# Substitutions in a minibinder against RecQ-mediated genome instability protein 2

The target is RecQ-mediated genome instability protein 2: MASDAVSADSGRGRGRGRGRGGPSVRLPTAPPLKLLAGQLRRCAMGGPGAWRLAREPAGRAPLELAAVWMQGRVLEAAEQGGWARLRDSSGSFTVRGLERVPQGKPCLAPGKYVMVMGVIQNCNPEPCLQAVKMTDLSENPIHESMWELEVEDLHRNIP

The starting minibinder is: NEEEERRKLIEEIKDIYYQVLKENQKLSPYEFVYAKVAIEFVEAMATLKQLKKILAYVKEKKEKGEPIDMAELLKIALEDDDQ

The predicted pose of the binder on its target:
């Protein structure tokens, strides 16, 4: 049994748990959040360079997105043109800027399953990322079979 | 052999990482979610060279009783390394 220490103490009368005096935590401004292609398609521009994803049910705060973590099976790649089209369980998306991805970019053959960390370029009508880093996940099929559940679990747990 | 070294590095990093989060930091459940995504990202994306740097980093924080800085962790995992 995984014990979640209840550190979310919203009913505490004094912020004593917050004022424990322990070392301050410096969290990243944002790790790349896991996202599905269908969710990317639904994002809207929330301001200059900012994207937001409304969540169901209504009343939850939208997710603020900057860099995202997406995964998909390669449908086609035009590496000389610097792009590839990928598919996950919810739809397809385009990744661009492949020639600018640092050393370690995988070979993008159709049928490969890849992870992409990227910046949202467009959400509709064509979901598109500017790639920052990519890696080949093809050797372990669990990555693909679990991805949708991982995304859903993450979104469920973000307040 | 290098695949095995990579797997061992990741296991050791994760063990120390969560130990430091538990012992040296007080994270809300929300902050813990983001910390988990960060290390999962490292596991998925970091090169062997980057993993060695990350191991040294988390060991240092454990030794000094200091918190892990998520921005620094992610910066190491995103650096353009010469192989």
């Amino acid at each position: 049994m995984a014990s979640d220490a209840v550190s979310a103490d919203s009913g505490r009368g004094r912020g004593r748990g917050r004022g424990r005096g322990g070392p301050s935590v410096r969290l990243p401004t944002a790790p790349p959040l896991k996202l599905l292609a269908g969710q990317l398609r639904r994002c809207a521009m929330g301001g200059p360079g900012a994207w937001r994803l409304a969540r169901e049910p209504a009343g939850r705060a939208p997710l603020e997105l900057a860099a995202v973590w997406m995964q998909g099976r390669v449908l086609e790649a035009a590496e000389q043109g610097g792009w590839a089209r990928l598919r996950d369980s919810s739809g397809s998306f385009t990744v661009r800027g492949l020639e600018r991805v640092p050393q370690g970019k995988p070979c993008l053959a159709p049928g490969k399953y890849v992870m992409v960390m990227g910046v949202i370029q467009n959400c509709n009508p064509e979901p598109c990322l500017q790639a920052v880093k990519m890696t080949d996940l093809s050797e372990n099929p669990i990555h693909e079979s679990m991805w949708e559940l991982e995304v859903e679990d993450l979104h469920r747990n973000i307040p | 052999n290098e695949e095995e070294e990579r797997r061992k590095l990741i296991e050791e990093i994760k063990d120390i990482y969560y130990q430091v989060l538990k012992e040296n930091q007080k994270l809300s459940p929300y902050e813990f979610v983001y910390a988990k995504v960060a290390i999962e990202f490292v596991e998925a994306m970091a090169t062997l060279k980057q993993l060695k740097k990350i191991l040294a980093y988390v060991k240092e924080k454990k030794e000094k009783g200091e918190p892990i800085d998520m921005a620094e962790l992610l910066k190491i995992a995103l650096e353009d390394d010469d192989q």

All structures and binding changes described here are computed predictions rather than measurements.

## The binder's loops

The first mutant carries K26R, in a binder loop where K26 only grazes target V25. The predicted outcome is no real change in binding. The binder shifts, and R26 finds no steady partner, so exchanging one long, positive side chain for another seems to matter little here. The parent sequence, meaning the best design so far, remains the starting one.

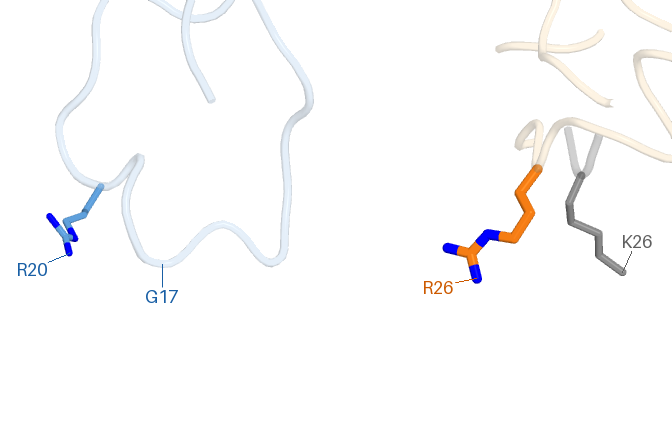
Binder K26R, with the old side chain in gray, the new one in orange, and target G17 and R20 in blue. These views use one predicted model apiece and draw its polar contacts as dashes; the text follows the consensus of the predictions, so the two can differ.

In another binder loop, I68Q replaces an isoleucine that just brushes target R26. With this substitution, the modelled association seems to hold. Q68 makes no lasting contact, and as the binder moves, its M70 leaves target L27 and meets P31. The isoleucine probably contributes little to binding, and the parent sequence stays as it is.

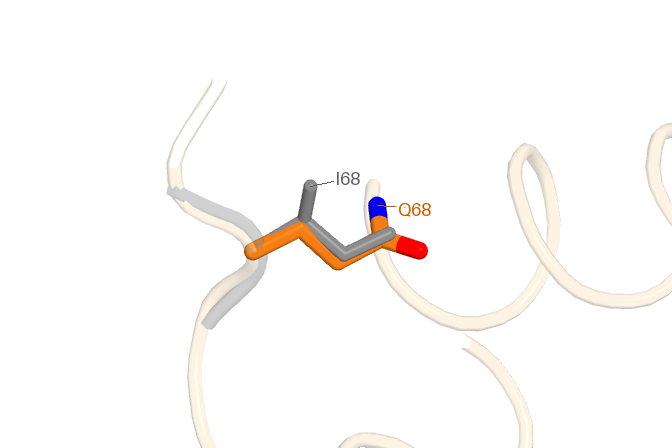
Binder I68Q, with the old binder laid onto the new pose and no target residue near enough to draw.

## Helices 1 and 2

V37I enlarges a valine on binder helix 2 that rests against target P31, W69 and L154. Predicted affinity after the substitution is about the same. In a shifted pose, I37 keeps target P31 and L154 and reaches I158, but loses W69. The gain and the loss plausibly cancel, and the substitution is not kept.

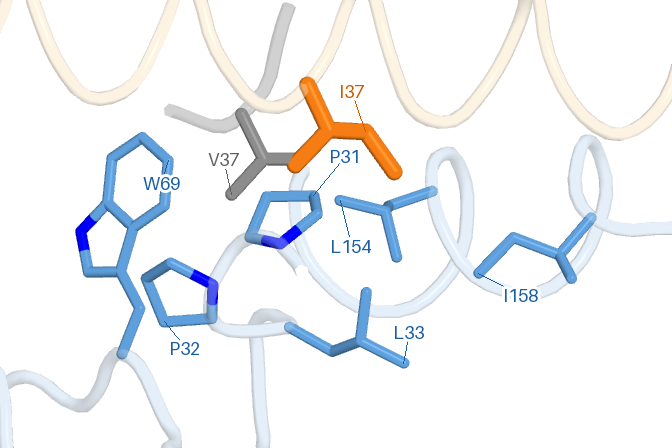
Binder V37I among target P31, P32, L33, W69, L154 and I158.

One turn along the helix, F41L removes an aromatic ring that lies against target P32, W69, M115 and M117. According to the model, this likely has no effect on binding. The pose adjusts, and L41 retains all those partners except M115. Leucine appears to cover enough of this nonpolar patch, but it offers no advantage, so the parent sequence keeps F41.

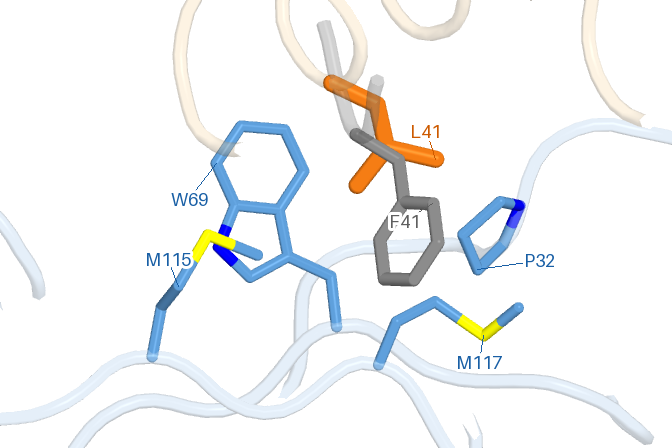
Binder F41L beside target P32, W69, M115 and M117.

Consider V37L, another replacement for the binder valine that touches target P31, W69 and L154. Relative to the parent sequence, predicted affinity is raised. L37 holds those partners and adds target L33 and K34, while the binder resettles with its A71 on target T29 and its L74 on target A30. Leucine branches one carbon farther from the backbone than valine or isoleucine, which probably lets it spread across this surface, and it is also more comfortable in a helix. V37L joins the parent sequence.

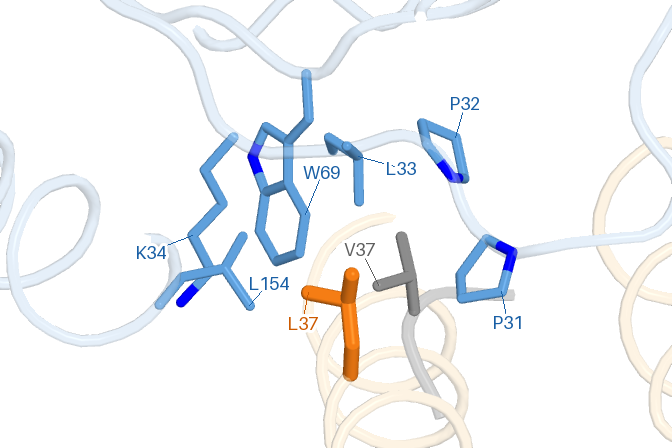
Binder V37L among target P31, P32, L33, K34, W69 and L154.

On binder helix 1, E3K reverses the charge of a glutamate that sits near the similarly negative target E139 without steadily touching it. The computed outcome is no appreciable change in binding. K3 does form a salt bridge with target E139, but such pairs often earn little when water competes for both charges, which may be the case here. The parent sequence keeps E3.

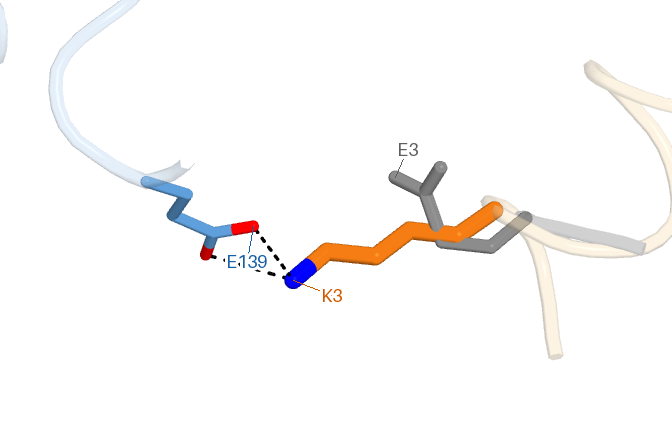
Binder E3K and target E139.

Back on helix 2, L37T puts a small, polar residue in place of the leucine that spans target P31, L33, K34, W69 and L154. With threonine, the modelled association seems to deteriorate. The binder shifts, and T37 touches only target P31 and W69. The shorter side chain likely leaves nonpolar surface uncovered, so L37 stays.

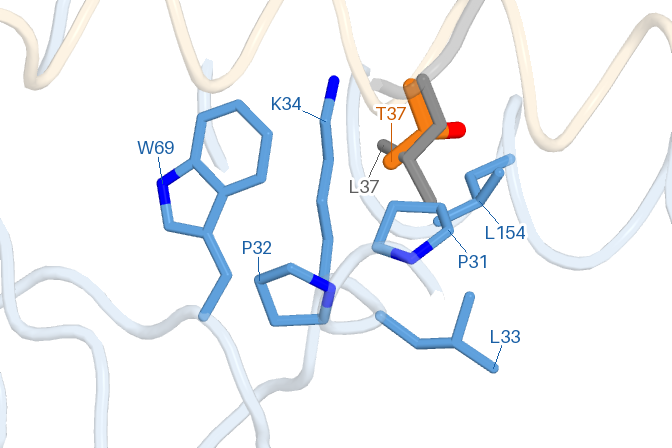
Binder L37T with target P31, P32, L33, K34, W69 and L154.

## Around target K133 and P31

The next mutant combines L21I and Q50N. Binder L21, on helix 1, has no steady target contact, while Q50, on helix 3, hydrogen-bonds to target K133. Predicted affinity after the pair is improved. I21 still has no steady partner, and the shorter N50 keeps the hydrogen bond. Binder M45 regains a contact with target T135 but loses its backbone hydrogen bond to K133. These contacts do not clearly explain the gain, and neither substitution can be credited alone. Both enter the parent sequence.

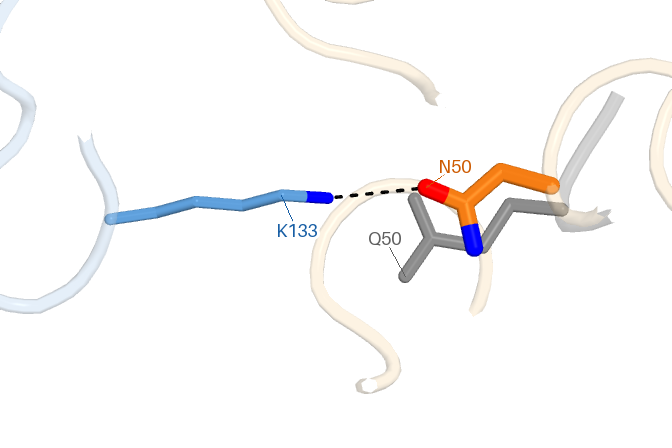
Binder Q50N and target K133.

On binder helix 4, L78W puts tryptophan where leucine lies against target P28, M117 and K133. From what the model says, this likely diminishes binding. W78 gives up target P28 and adds P32, A67 and V132, but binder F41 comes away from target W69 and M115. The large ring may win its own contacts at the expense of helix 2, so it pays to look beyond the substituted residue. L78 is retained.

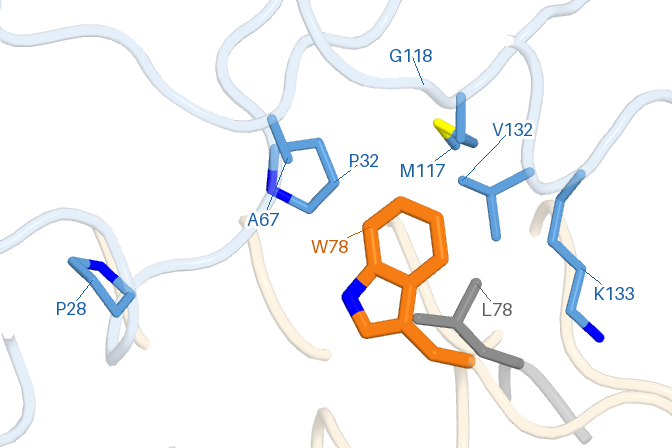
Binder L78W amid target P28, P32, A67, M117, V132 and K133.

Now take L37I, which swaps the binder leucine touching target P31, L33, K34, W69 and L154 for its isomer. Against the parent sequence, predicted affinity is sharply lowered. I37 holds only target P31 and L154. Since the two side chains are equal in size and similarly hydrophobic, shape is the likely cause: isoleucine, valine and threonine all branch next to the backbone, and all fall short of leucine here. L37 stays.

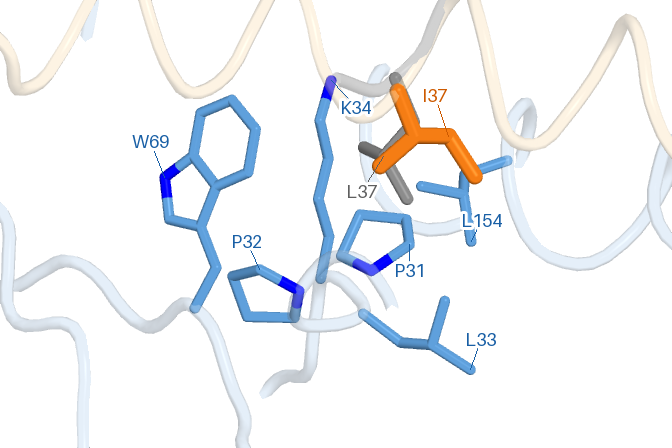
Binder L37I facing target P31, P32, L33, K34, W69 and L154.

L74I makes the same exchange on binder helix 4, where L74 rests on target A30 and P31. The predicted outcome is essentially unchanged binding. The pose moves, and I74 lies on target P31 and P32 instead. This position seems less particular about shape, perhaps because neighbouring residues of the target loop offer similar nonpolar surfaces. The parent sequence keeps L74.

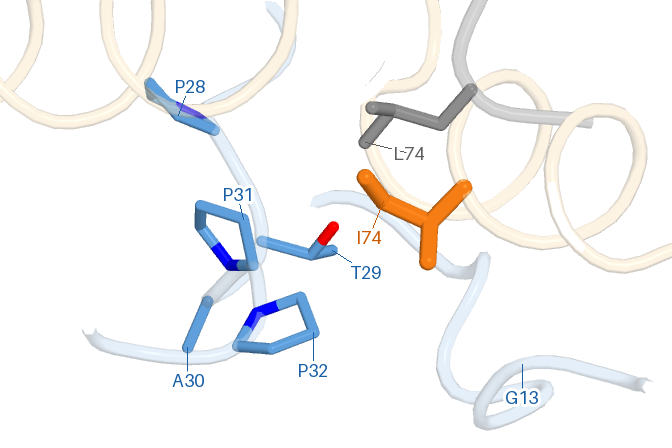
Binder L74I along target P28, T29, A30, P31 and P32.

## Helix 2 from target P159 to M115

Y30K replaces a tyrosine near the start of binder helix 2 that leans on P159, the target's last residue. With lysine, the modelled association seems to improve. K30 still lies against target P159, and binder Y34 picks up a contact with target L33. The hydrocarbon stem of lysine may stand in for the ring while letting the helix seat more closely, although the change in contacts is small. Y30K is carried into the parent sequence.

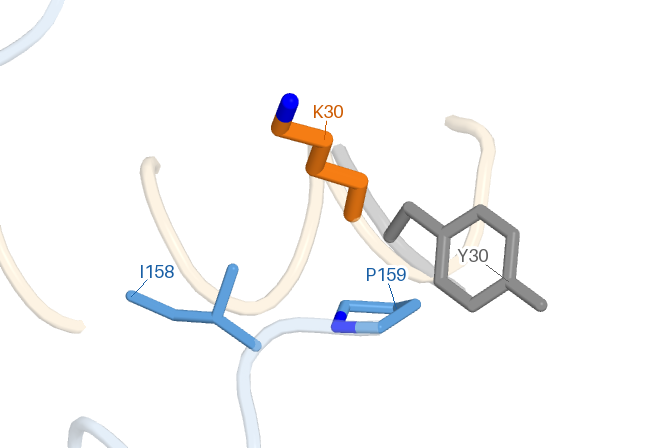
Binder Y30K near target I158 and P159, with the old binder laid onto the new pose.

Another mutant pairs A44G with L74E. Binder A44, on helix 2, touches target W69 and M115, and L74, on helix 4, now sits against target T29 and P31. Predicted affinity after these substitutions is greatly reduced. In the altered pose, G44 only skims target M115 and T135, and E74 meets target P32. Binder Y34 loses target L33 and binder F41 loses target M115, though some new contacts form elsewhere. Glycine removes a methyl group and tends to loosen helices, while glutamate brings a charge to a nonpolar surface. Either or both could be responsible, and neither is kept.

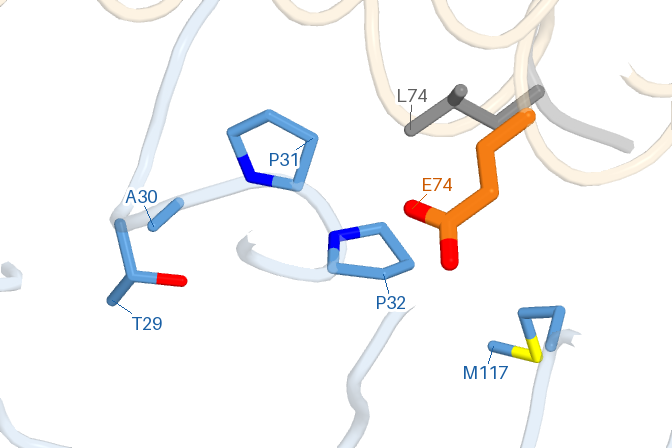
Binder L74E beside target T29, A30, P31, P32 and M117.

At the start of binder helix 2, P29L replaces a proline in glancing contact with target P159. The model suggests that this likely has no effect on binding. L29 settles against target P159, but extra contact at this edge, where binder K30 already sits, seems to be worth little. The parent sequence keeps P29.

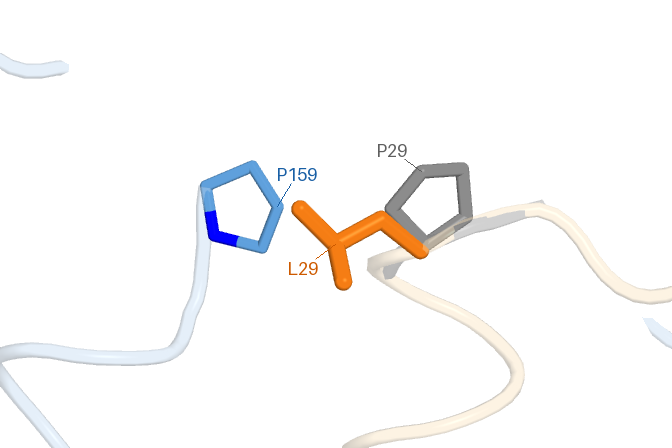
Binder P29L and target P159, with the old binder laid onto the new pose.

## The ends of helices 4 and 1

Consider D80N, in the loop after binder helix 4, where D80 touches target P102. Relative to the parent sequence, predicted affinity is neither raised nor lowered. N80 makes the same contact, and binder E79 gains a backbone hydrogen bond to target K133. Asparagine is close to aspartate in shape, so the negative charge appears dispensable. The substitution is not carried forward.

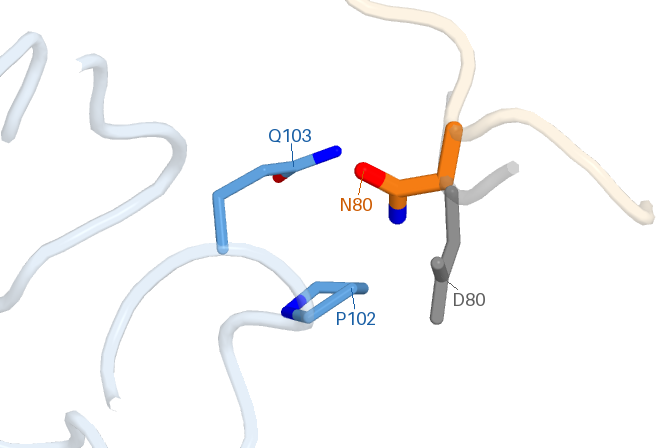
Binder D80N next to target P102 and Q103.

L78K places lysine on binder helix 4, where the leucine currently contacts target M117 and K133. The predicted outcome is a large loss of binding. K78 leaves both partners for target L27, and the binder shifts: its L37 and F41 lose target W69, and F41 also loses target M115. A positive charge is probably unwelcome between a methionine and another lysine. As with tryptophan, the disturbance reaches helix 2, and L78 stays.

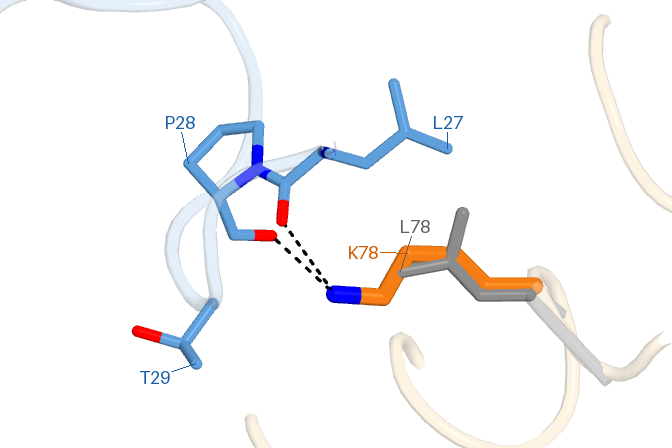
Binder L78K with target L27, P28 and T29, the old binder being laid onto the new pose.

On binder helix 1, N24I replaces an asparagine that has no steady target partner. With isoleucine, the modelled association seems to weaken. I24 makes no steady contact either, yet binder M45 loses target M134 and T135. An indirect effect on the packing of the binder's helices is possible, but the contacts do not show how it would arise. N24 is retained.

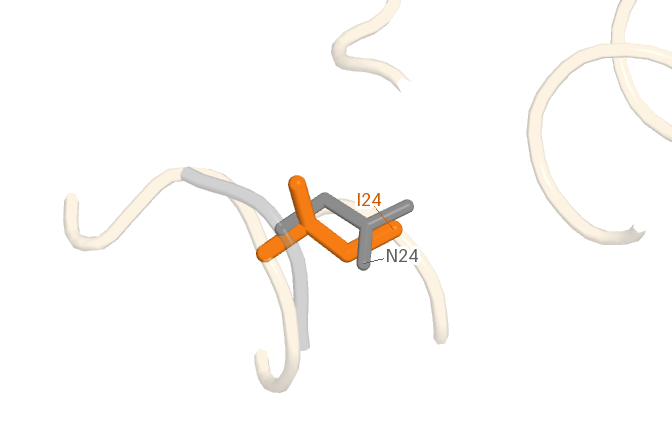
Binder N24I, with the old binder laid onto the new pose and no target residue close enough to show.

## The whole interface

The best design carries L21I, Y30K, V37L and Q50N: NEEEERRKLIEEIKDIYYQVIKENQKLSPKEFVYAKLAIEFVEAMATLKNLKKILAYVKEKKEKGEPIDMAELLKIALEDDDQ

It is predicted to bind far better than the starting minibinder, and its interface is modelled with confidence.

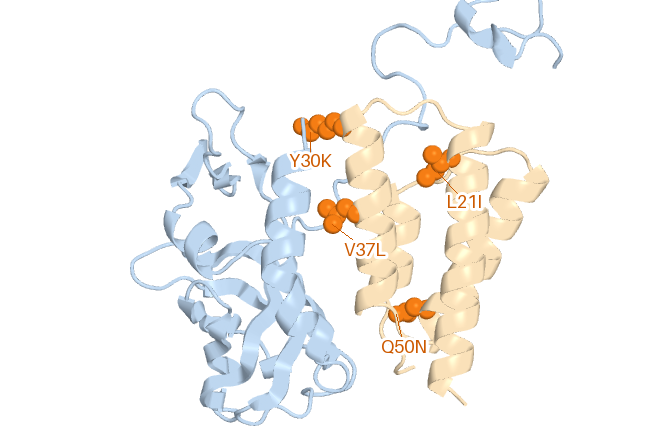
The final complex, with the target in pale blue, the binder in pale orange, and the side chains changed by L21I, Y30K, V37L and Q50N as orange spheres.

The predictions favor a largely nonpolar face on binder helix 2. Position 37 does best with leucine, which reaches target P31, L33, K34, W69 and L154. Binder F41, A44 and M45 continue that face across target W69, M115, M117 and the strand from K133 to T135, with leucine also tolerated at 41. On helix 4, the model prefers leucine at 78, against target M117 and K133, and accepts leucine or isoleucine at 74, beside target P31.

Around this core, the favored binder has lysine rather than tyrosine at 30, a salt bridge from E40 to target K34, and hydrogen bonds from N50 and the A77 backbone to target K133. The evidence for N50 comes only in combination with I21.

The predictions argue against side chains that branch next to the backbone at binder position 37, a bulky ring or positive charge at 78, isoleucine at 24, and glycine at 44 together with glutamate at 74. They give little reward for an added salt bridge or contact at the edge, and favor keeping binder L37 and F41 seated on the surface around target W69.